# Fitting a minibinder to a universal stress protein

How can a small protein satisfy a strand's backbone hydrogen bonds while also covering a greasy patch bordered by charged side chains? That is the problem posed by this site on a universal stress protein from Nitrospirota. All structures here are modeled, so every effect on binding is a prediction, not a measurement.

Target sequence: MAKNICPTPGFEKLLAATDGSEFSRAALNEAVEIAKACSSKLYVLSVIEINPEYEALLPDITEKAEKELGKHLDAVKAKAKKQGVDCEIIIHQGEDPYEYIISEAKKKKVKMIIMGSHGRTGLKRLMMGSTASRVIGHAPCQVLVVPIKAKK

Starting minibinder: SLTPEEEREVREIARRQARFIKRLFEERGYRDVEVRLRFKPAKGVPESERLARYLPILTVVRNDLAN

Structure prediction before any mutation:
């Protein structure tokens, strides 16, 4: 059956990378909208960045972040399902988020990686900017960058 | 290596993708949305996947954003 509202190839499998923050929300929303319009398989990947030095200093903070991220991603999956989107959640922990993004994109043979840019002006402490640059430099497929912005 | 026709085909598909993405934003009420295209040489692409040599990078530019 044709994807009557999907005018081009390249949206069959999507990987949306998110850190669960507001900075990735626009990219995640766009990924769901594309998947809805194109009947795409959507993978939502989150990589919790772990630095061994930080973990030694703040052992409970990672566990709390994981619980909140899990709840958020479960809600995203449920909302996507109500919209008819086939959505699968993938969670990793590691030091270099971009490597997991690249690895999963290759493993799943996705056609497009979708990720945020945190609107770099004024937000210098976020890892998404450098992660986006590294993903673009090593991507095995197309990349769509969606900066953070809520209309209101 | 890609022929001029194959390069033209890759570029045409990417332009259609960009227009589609822009339309999806506009349907949700965003204004002044532009989707910018860049093409980069891919690294580590097998010869059997010649068209992936020219990977489109699509960037949403929102002129109505504060940044």
């Amino acid at each position: 059956m044709a994807k009557n509202i999907c005018p081009t190839p390249g949206f069959e499998k999507l990987l949306a990378a998110t850190d669960g923050s507001e900075f990735s929300r626009a990219a995640l929303n766009e990924a769901v909208e594309i998947a809805k319009a194109c009947s795409s398989k959507l993978y939502v990947l989150s990589v919790i960045e772990i630095n061994p030095e930080y973990e030694a200093l703040l052992p409970d903070i990672t566990e709390k972040a994981e619980k909140e991220l899990g709840k958020h991603l479960d809600a995203v999956k449920a909302k996507a399902k109500k919209q008819g989107v086939d959505c699968e959640i993938i969670i990793h922990q590691g030091e270099d988020p971009y490597e997991y993004i690249i690895s999963e994109a290759k493993k799943k043979k996705v056609k497009m990686i979708i990720m945020g840019s945190h609107g770099r002006t004024g937000l210098k402490r976020l890892m998404m900017g450098s992660t986006a640059s590294r993903v673009i430099g090593h991507a095995p497929c197309q990349v769509l960058v969606v900066p953070i912005k809520a209309k209101k | 290596s890609l022929t001029p026709e194959e390069e033209r085909e890759v570029r045409e598909i990417a332009r259609r993708q960009a227009r589609f993405i822009k339309r999806l934003f506009e349907e949700r009420g965003y204004r002044d949305v532009e989707v910018r295209l860049r093409f980069k040489p891919a690294k580590g692409v097998p010869e059997s996947e010649r068209l992936a040599r020219y990977l489109p990078i699509l960037t949403v530019v929102r002129n109505d954003l504060a940044n």

The 67-residue binder lays its first helix across target Phe11 and Ile34, and pairs its second strand with target Val143 and Val145. Each candidate carries script-chosen edits to the template, the best binder so far.

## 1. I13Y/L55D/V60I/L65K

Would these edits hurt how the binder sticks?

Result: Yes, they are predicted to hurt badly. In the template, these positions touch target Pro9, Cys141, Val146 and Lys149, respectively. The candidate has no reliable pose, so contacts cannot explain the loss, though putting charge at binder position 55 may be costly.

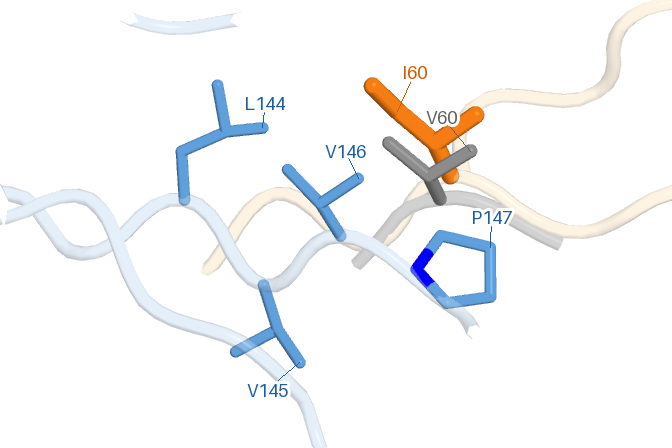
V60I beside target Leu144 through Pro147, with the old side chain gray, the new one orange and target residues blue. Only one of the repeated predictions is pictured each time, with dashes for its possible hydrogen bonds; the text goes by what most predictions agree on, which may be fewer bonds.

## 2. R28T/V60I

True or false: this pair costs some binding.

Result: True, the model loses binding. Binder Arg28's salt bridge to target Glu30 becomes a hydrogen bond from threonine. Binder Ile60 keeps the strand pairing and adds contact with target Leu144. Neither edit can be blamed alone.

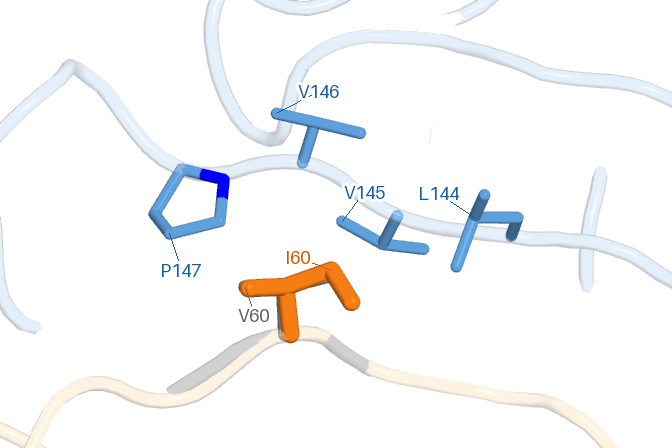
V60I with target Leu144, Val145, Val146 and Pro147.

## 3. R16H/R38I/V60W

Is this candidate an improvement over the template?

Result: No, it is a predicted step backward. Binder Trp60 touches target Pro147, but backbone bonds from binder positions 56 and 60 disappear, suggesting that the bulky ring disturbs strand pairing. Binder His16 gives up packing against target Thr8, and binder Ile38 finds no lasting partner.

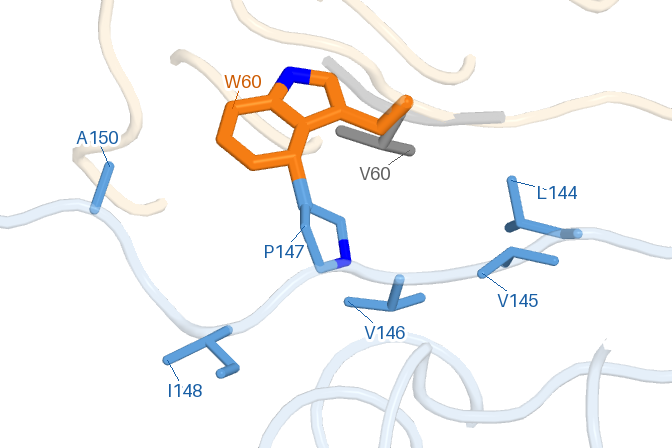
V60W with target Leu144 through Ile148.

## 4. L24Y/Y30T/L58V

Does this combination damage binding?

Result: It does; predicted binding suffers severely. The template's Leu24 and Leu58 cover target Ile34 and Leu144, while its loop residue Tyr30 meets target Lys151. Reshaping all three leaves no dependable pose from which to identify the cause.

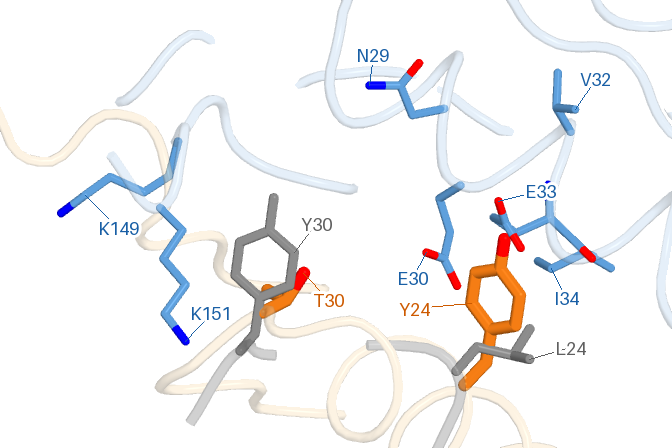
L24Y/Y30T laid onto the template's pose, near target Glu30, Ile34 and Lys151.

## 5. R62H/L65F

Would these edits loosen the binder's hold?

Result: No, the model shows no real effect. Binder His62 loses arginine's hydrogen bond to the backbone of target Lys149, and binder Phe65 drops leucine's packing there. These contacts near the binder's tail appear dispensable. The template stays unchanged.

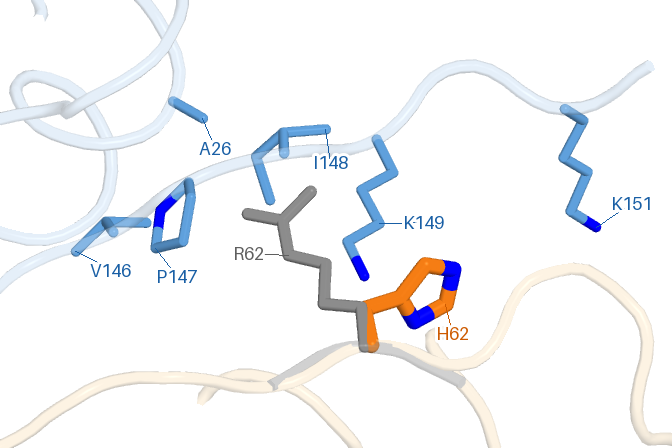
R62H with target Val146 through Lys149.

## 6. I13M/F20V/K40N

True or false: this trio weakens binding.

Result: True, predicted binding falls. Binder Val20 still meets target Phe11 but loses the ring's reach to target Pro7, Ala37 and Cys38, plausibly leaving that pocket underfilled. Binder Met13 stays on target Pro9, while binder Asn40 replaces lysine's packing with a hydrogen bond to target Ile136's backbone.

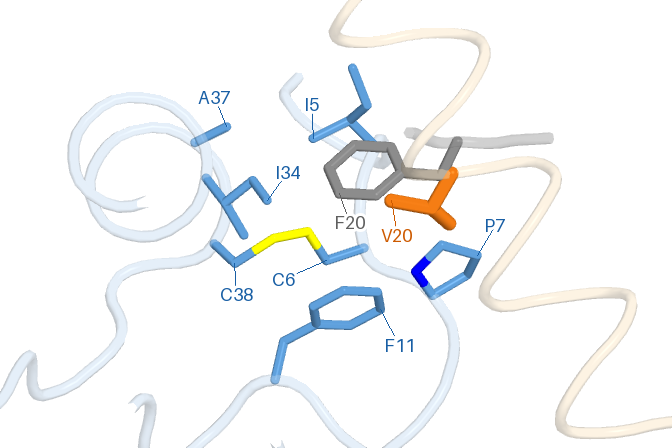
F20V among target Pro7, Phe11, Ala37 and Cys38.

## 7. I13T/A66V

Does this pair improve on the template?

Result: Yes, it is a predicted improvement. On the helix, the smaller, more polar Thr13 touches target Thr8 as well as Pro9. Binder Val66 makes no persistent contact, while binder Phe25 and Tyr30 gain packing against target Ile148. The benefit may come from this wider settling. Both edits enter the template.

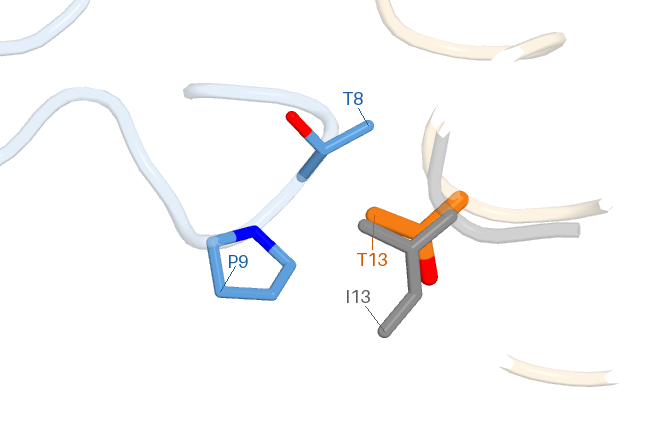
I13T beside target Thr8 and Pro9.

## 8. T13R/F25Y/T59V/V66A

Do these edits damage binding?

Result: They do; modeled binding drops sharply. Binder Tyr25, with its added hydroxyl, loses target Ile148, and binder Val59 loses target Pro147. Binder Arg13 only grazes target Thr8 and Pro9, and position 66 remains unengaged. The lost packing may matter, but no single edit is isolated.

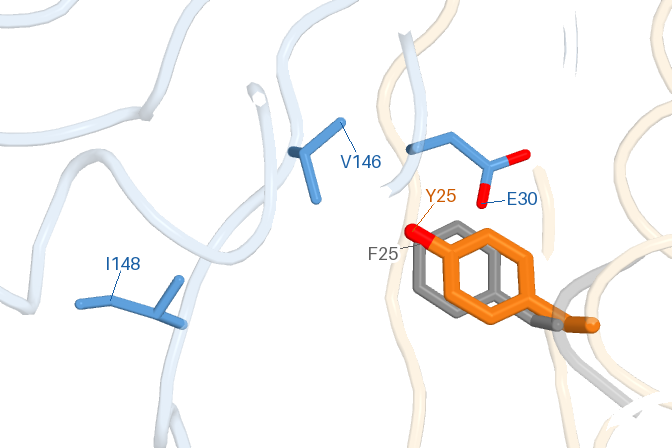
F25Y with target Glu30, Val146 and Ile148.

## 9. Q17A/R28L

Would this pair hurt how the binder sticks?

Result: Yes, it is predicted to hurt greatly. Binder Ala17 cannot make glutamine's hydrogen bond to target Pro9's backbone, and binder Leu28 cannot form a salt bridge with target Glu30. In this template, the helix may lack enough other support to spare both links.

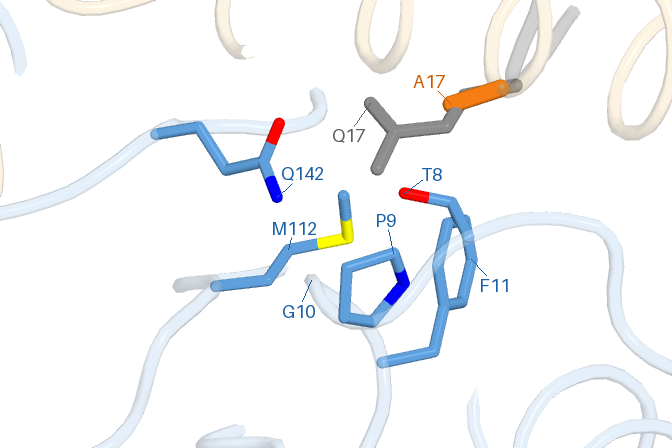
Q17A near target Thr8, Pro9, Phe11 and Gln142.

## 10. L55N/I57Y/L58V

True or false: these strand edits cost binding.

Result: True, and the predicted loss is large. Polar binder Asn55 leaves target Pro140 and Cys141, and binder Tyr57 trades target Ile136 and Val143 for Gln142. Binder Val58 loses its backbone bonds and its packing against target Leu144. The pose shifts, suggesting that the old side chains help align the strand.

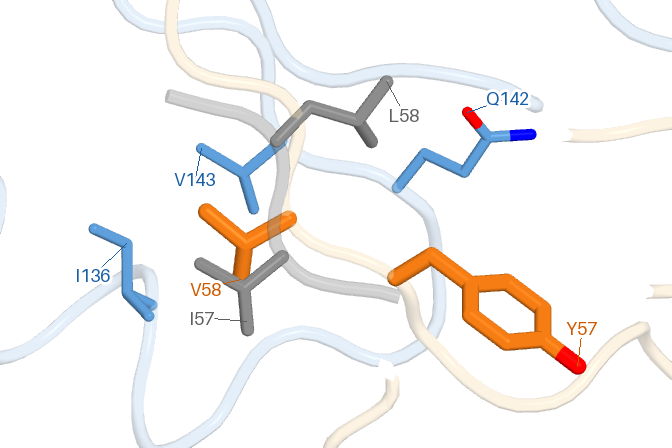
L58V/I57Y with target Ile136, Gln142 and Val143, the old binder laid onto the new pose.

## 11. L24F/K40E

Is this candidate an improvement?

Result: No, the prediction is a step backward. Binder Phe24 keeps leucine's partners, target Glu33 and Ile34, but the pose moves. Binder Glu40 loses lysine's hydrogen bond to target Ile136's backbone, presumably because a carboxylate cannot donate to a carbonyl.

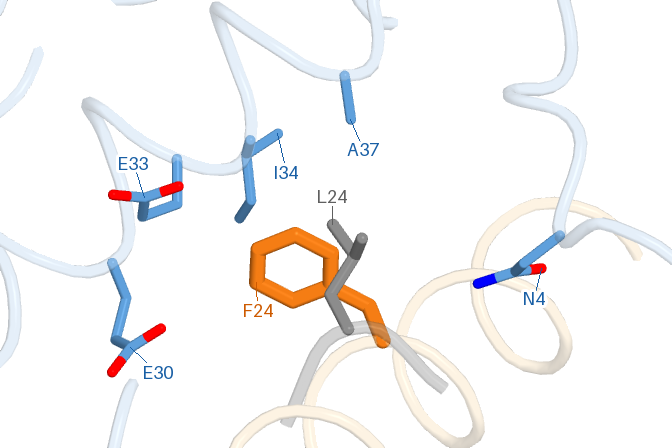
L24F beside target Glu33, Ile34 and Ala37.

## 12. F25L/R28L/L58Y/R62F

Does this set damage binding?

Result: It doesn't; predicted binding improves. Binder Tyr58 preserves the strand pairing and extends to target Met112, while binder Phe62 lies against target Val146, Pro147 and Lys149. On the helix, Leu25 keeps target Glu30 but loses Ile148, and binder Leu28 rests against target Asn29 and Glu33. Broader packing seems to outweigh the lost salt bridge. All four edits carry forward.

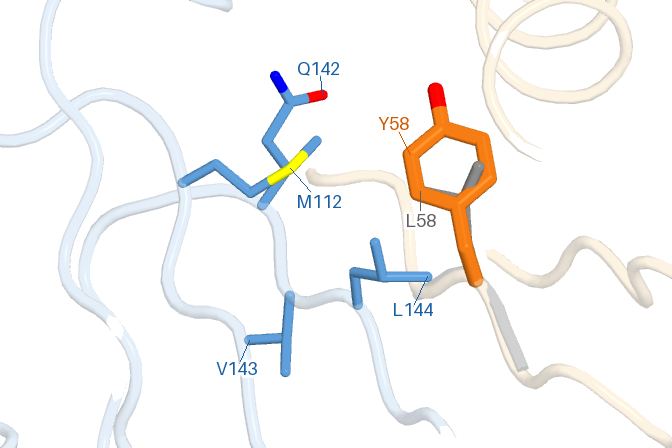
L58Y with target Met112 and Gln142 through Leu144.

## 13. Q17A/P56S/T59V/F62V

Would these edits weaken the binder's hold?

Result: Yes, a large loss is predicted. Binder Ala17 loses the hydrogen bond to target Pro9. Binder Ser56 keeps its backbone pairing but leaves target Gln142, and binder Val62 retains only target Pro147. Position 59 stays marginal. Trimming helix and strand together may remove too much contact.

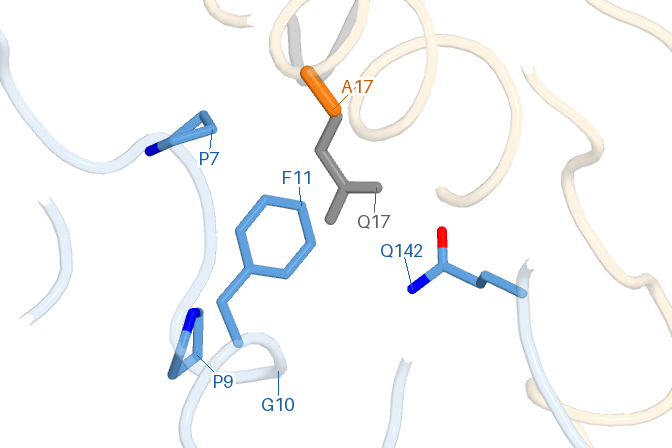
Q17A near target Pro7, Pro9, Phe11 and Gln142.

## 14. F20Y/I21L/K40Q

True or false: this trio costs binding.

Result: True, computed binding falls steeply, and no trustworthy pose emerges. The template's Phe20 fills a largely nonpolar pocket, its Ile21 touches target Leu144, and its Lys40 bonds to the backbone of target Ile136, Gly137 and Ala139. Burying tyrosine's hydroxyl could be costly, but that remains a guess.

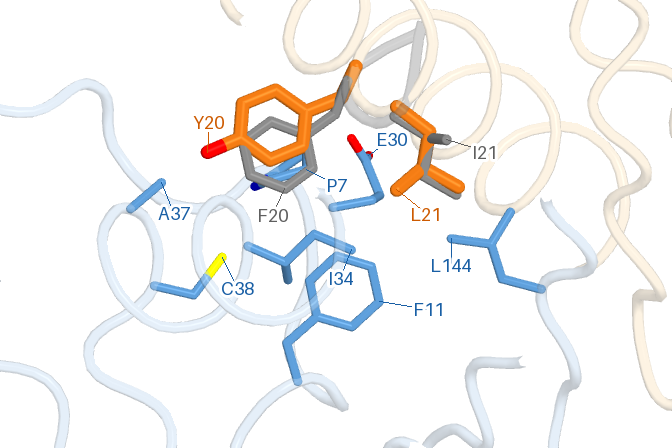
F20Y/I21L among target Phe11, Ile34, Cys38 and Leu144.

## 15. L28V/L55F/Y58K

Does this candidate improve on the template?

Result: No, it is a large predicted step backward, with no settled pose. The template's leucines cover target Asn29 and Glu33, and target Pro140 and Cys141. Both change shape, while binder Lys58 would bring charge toward target Met112 and Leu144, a plausible mismatch.

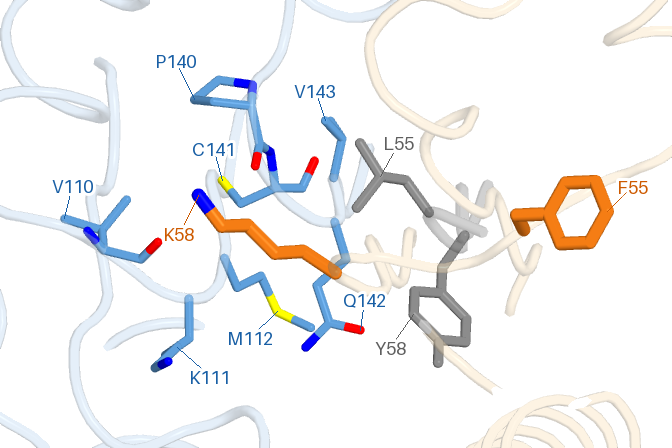
Y58K/L55F laid onto the template's pose, near target Met112, Pro140 and Cys141.

## 16. F20M/R31H

Does this pair damage binding?

Result: It does; expected binding suffers heavily. Binder Met20 touches target Ile5, Cys6 and Pro7 but abandons Phe11, Ile34, Ala37 and Cys38. Binder Arg31 only brushes target Lys149 in the template, so the missing ring is the likelier cause. Being hydrophobic is apparently not enough here.

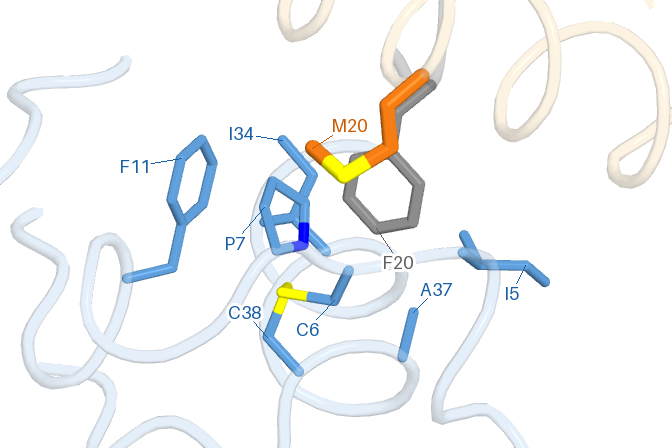
F20M among target Ile5, Pro7, Phe11 and Ile34.

## 17. T13R/Q17A/Y54L

Would these edits hurt how the binder sticks?

Result: No, they are predicted to help. Binder Arg13 gains packing against target Pro9, while binder Leu54 stays unengaged. Binder Ala17 loses its hydrogen bond but keeps target Phe11, and binder Tyr58 now packs against and hydrogen-bonds to target Gln142. Q17A and T13R both appear in earlier losing candidates, so their value probably depends on their neighbors. All three edits join the template.

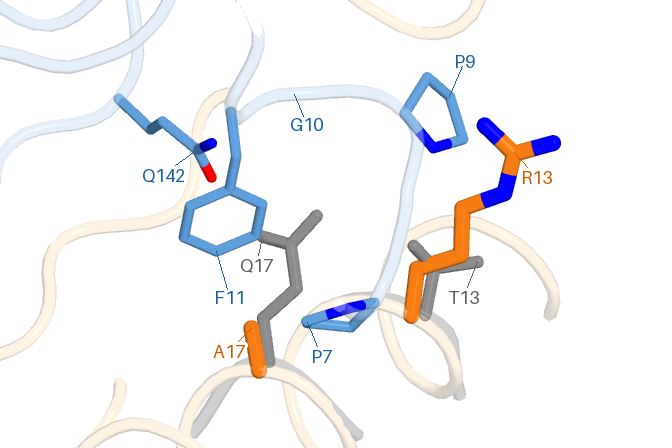
Q17A/T13R with target Pro9, Phe11 and Gln142.

## 18. F20R/R23L

True or false: this pair costs binding.

Result: True, much predicted binding is lost. Binder Arg20 keeps only target Pro7, consistent with a charged group suiting the greasy pocket poorly. Binder Leu23 also forfeits arginine's hydrogen bond to target Asn4.

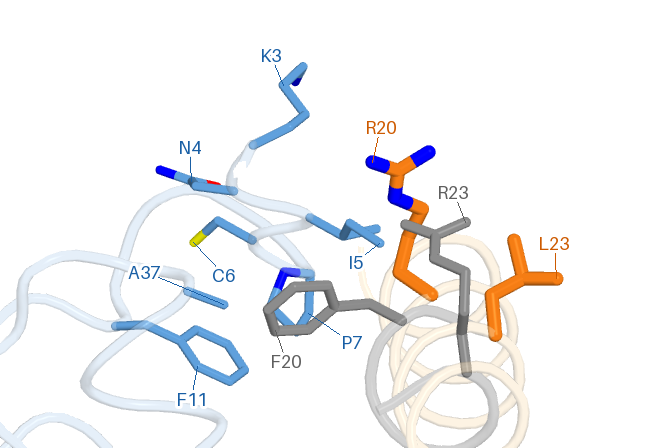
F20R/R23L near target Asn4, Pro7 and Phe11.

## What the predictions favor

Candidate 17 is the overall best, with far better predicted binding than the start. It carries I13R/Q17A/F25L/R28L/Y54L/L58Y/R62F/A66V.

Final sequence: SLTPEEEREVRERARRAARFIKRLLEELGYRDVEVRLRFKPAKGVPESERLARLLPIYTVVFNDLVN

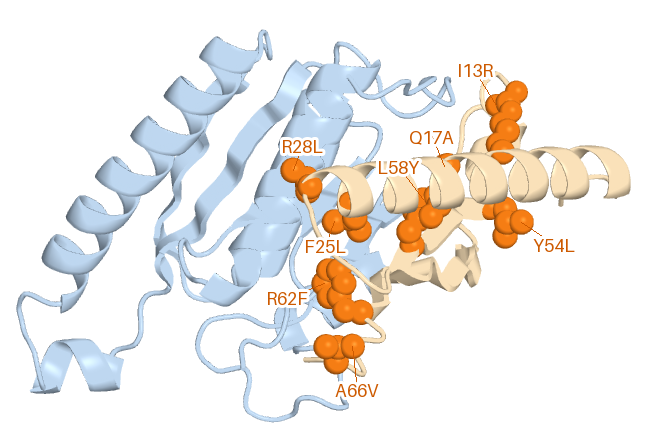
The final complex, with the target pale blue, the binder pale orange and side chains that differ from the start as orange spheres.

The predictions favor a binder strand whose positions 56, 58 and 60 pair with target Val143 and Val145. Moderately sized nonpolar side chains suit binder positions 55, 57 and 60, and aromatic rings at 58 and 62 extend the packing.

On the binder's helix, they favor Phe20 in the pocket around target Phe11, flanked by aliphatic residues at 21, 24, 25 and 28. Binder Arg13 and Ala17 do well together in this setting, and binder Lys40 supplies hydrogen bonds to the target's backbone.

Because every candidate combines edits, the warnings are inferences: avoid replacing binder Phe20 or Lys40, placing charge at 55 or 58, or crowding position 60. In these models, a polar side-chain link can be spared when packing grows elsewhere, but every improvement keeps the pocket filled and the strands paired.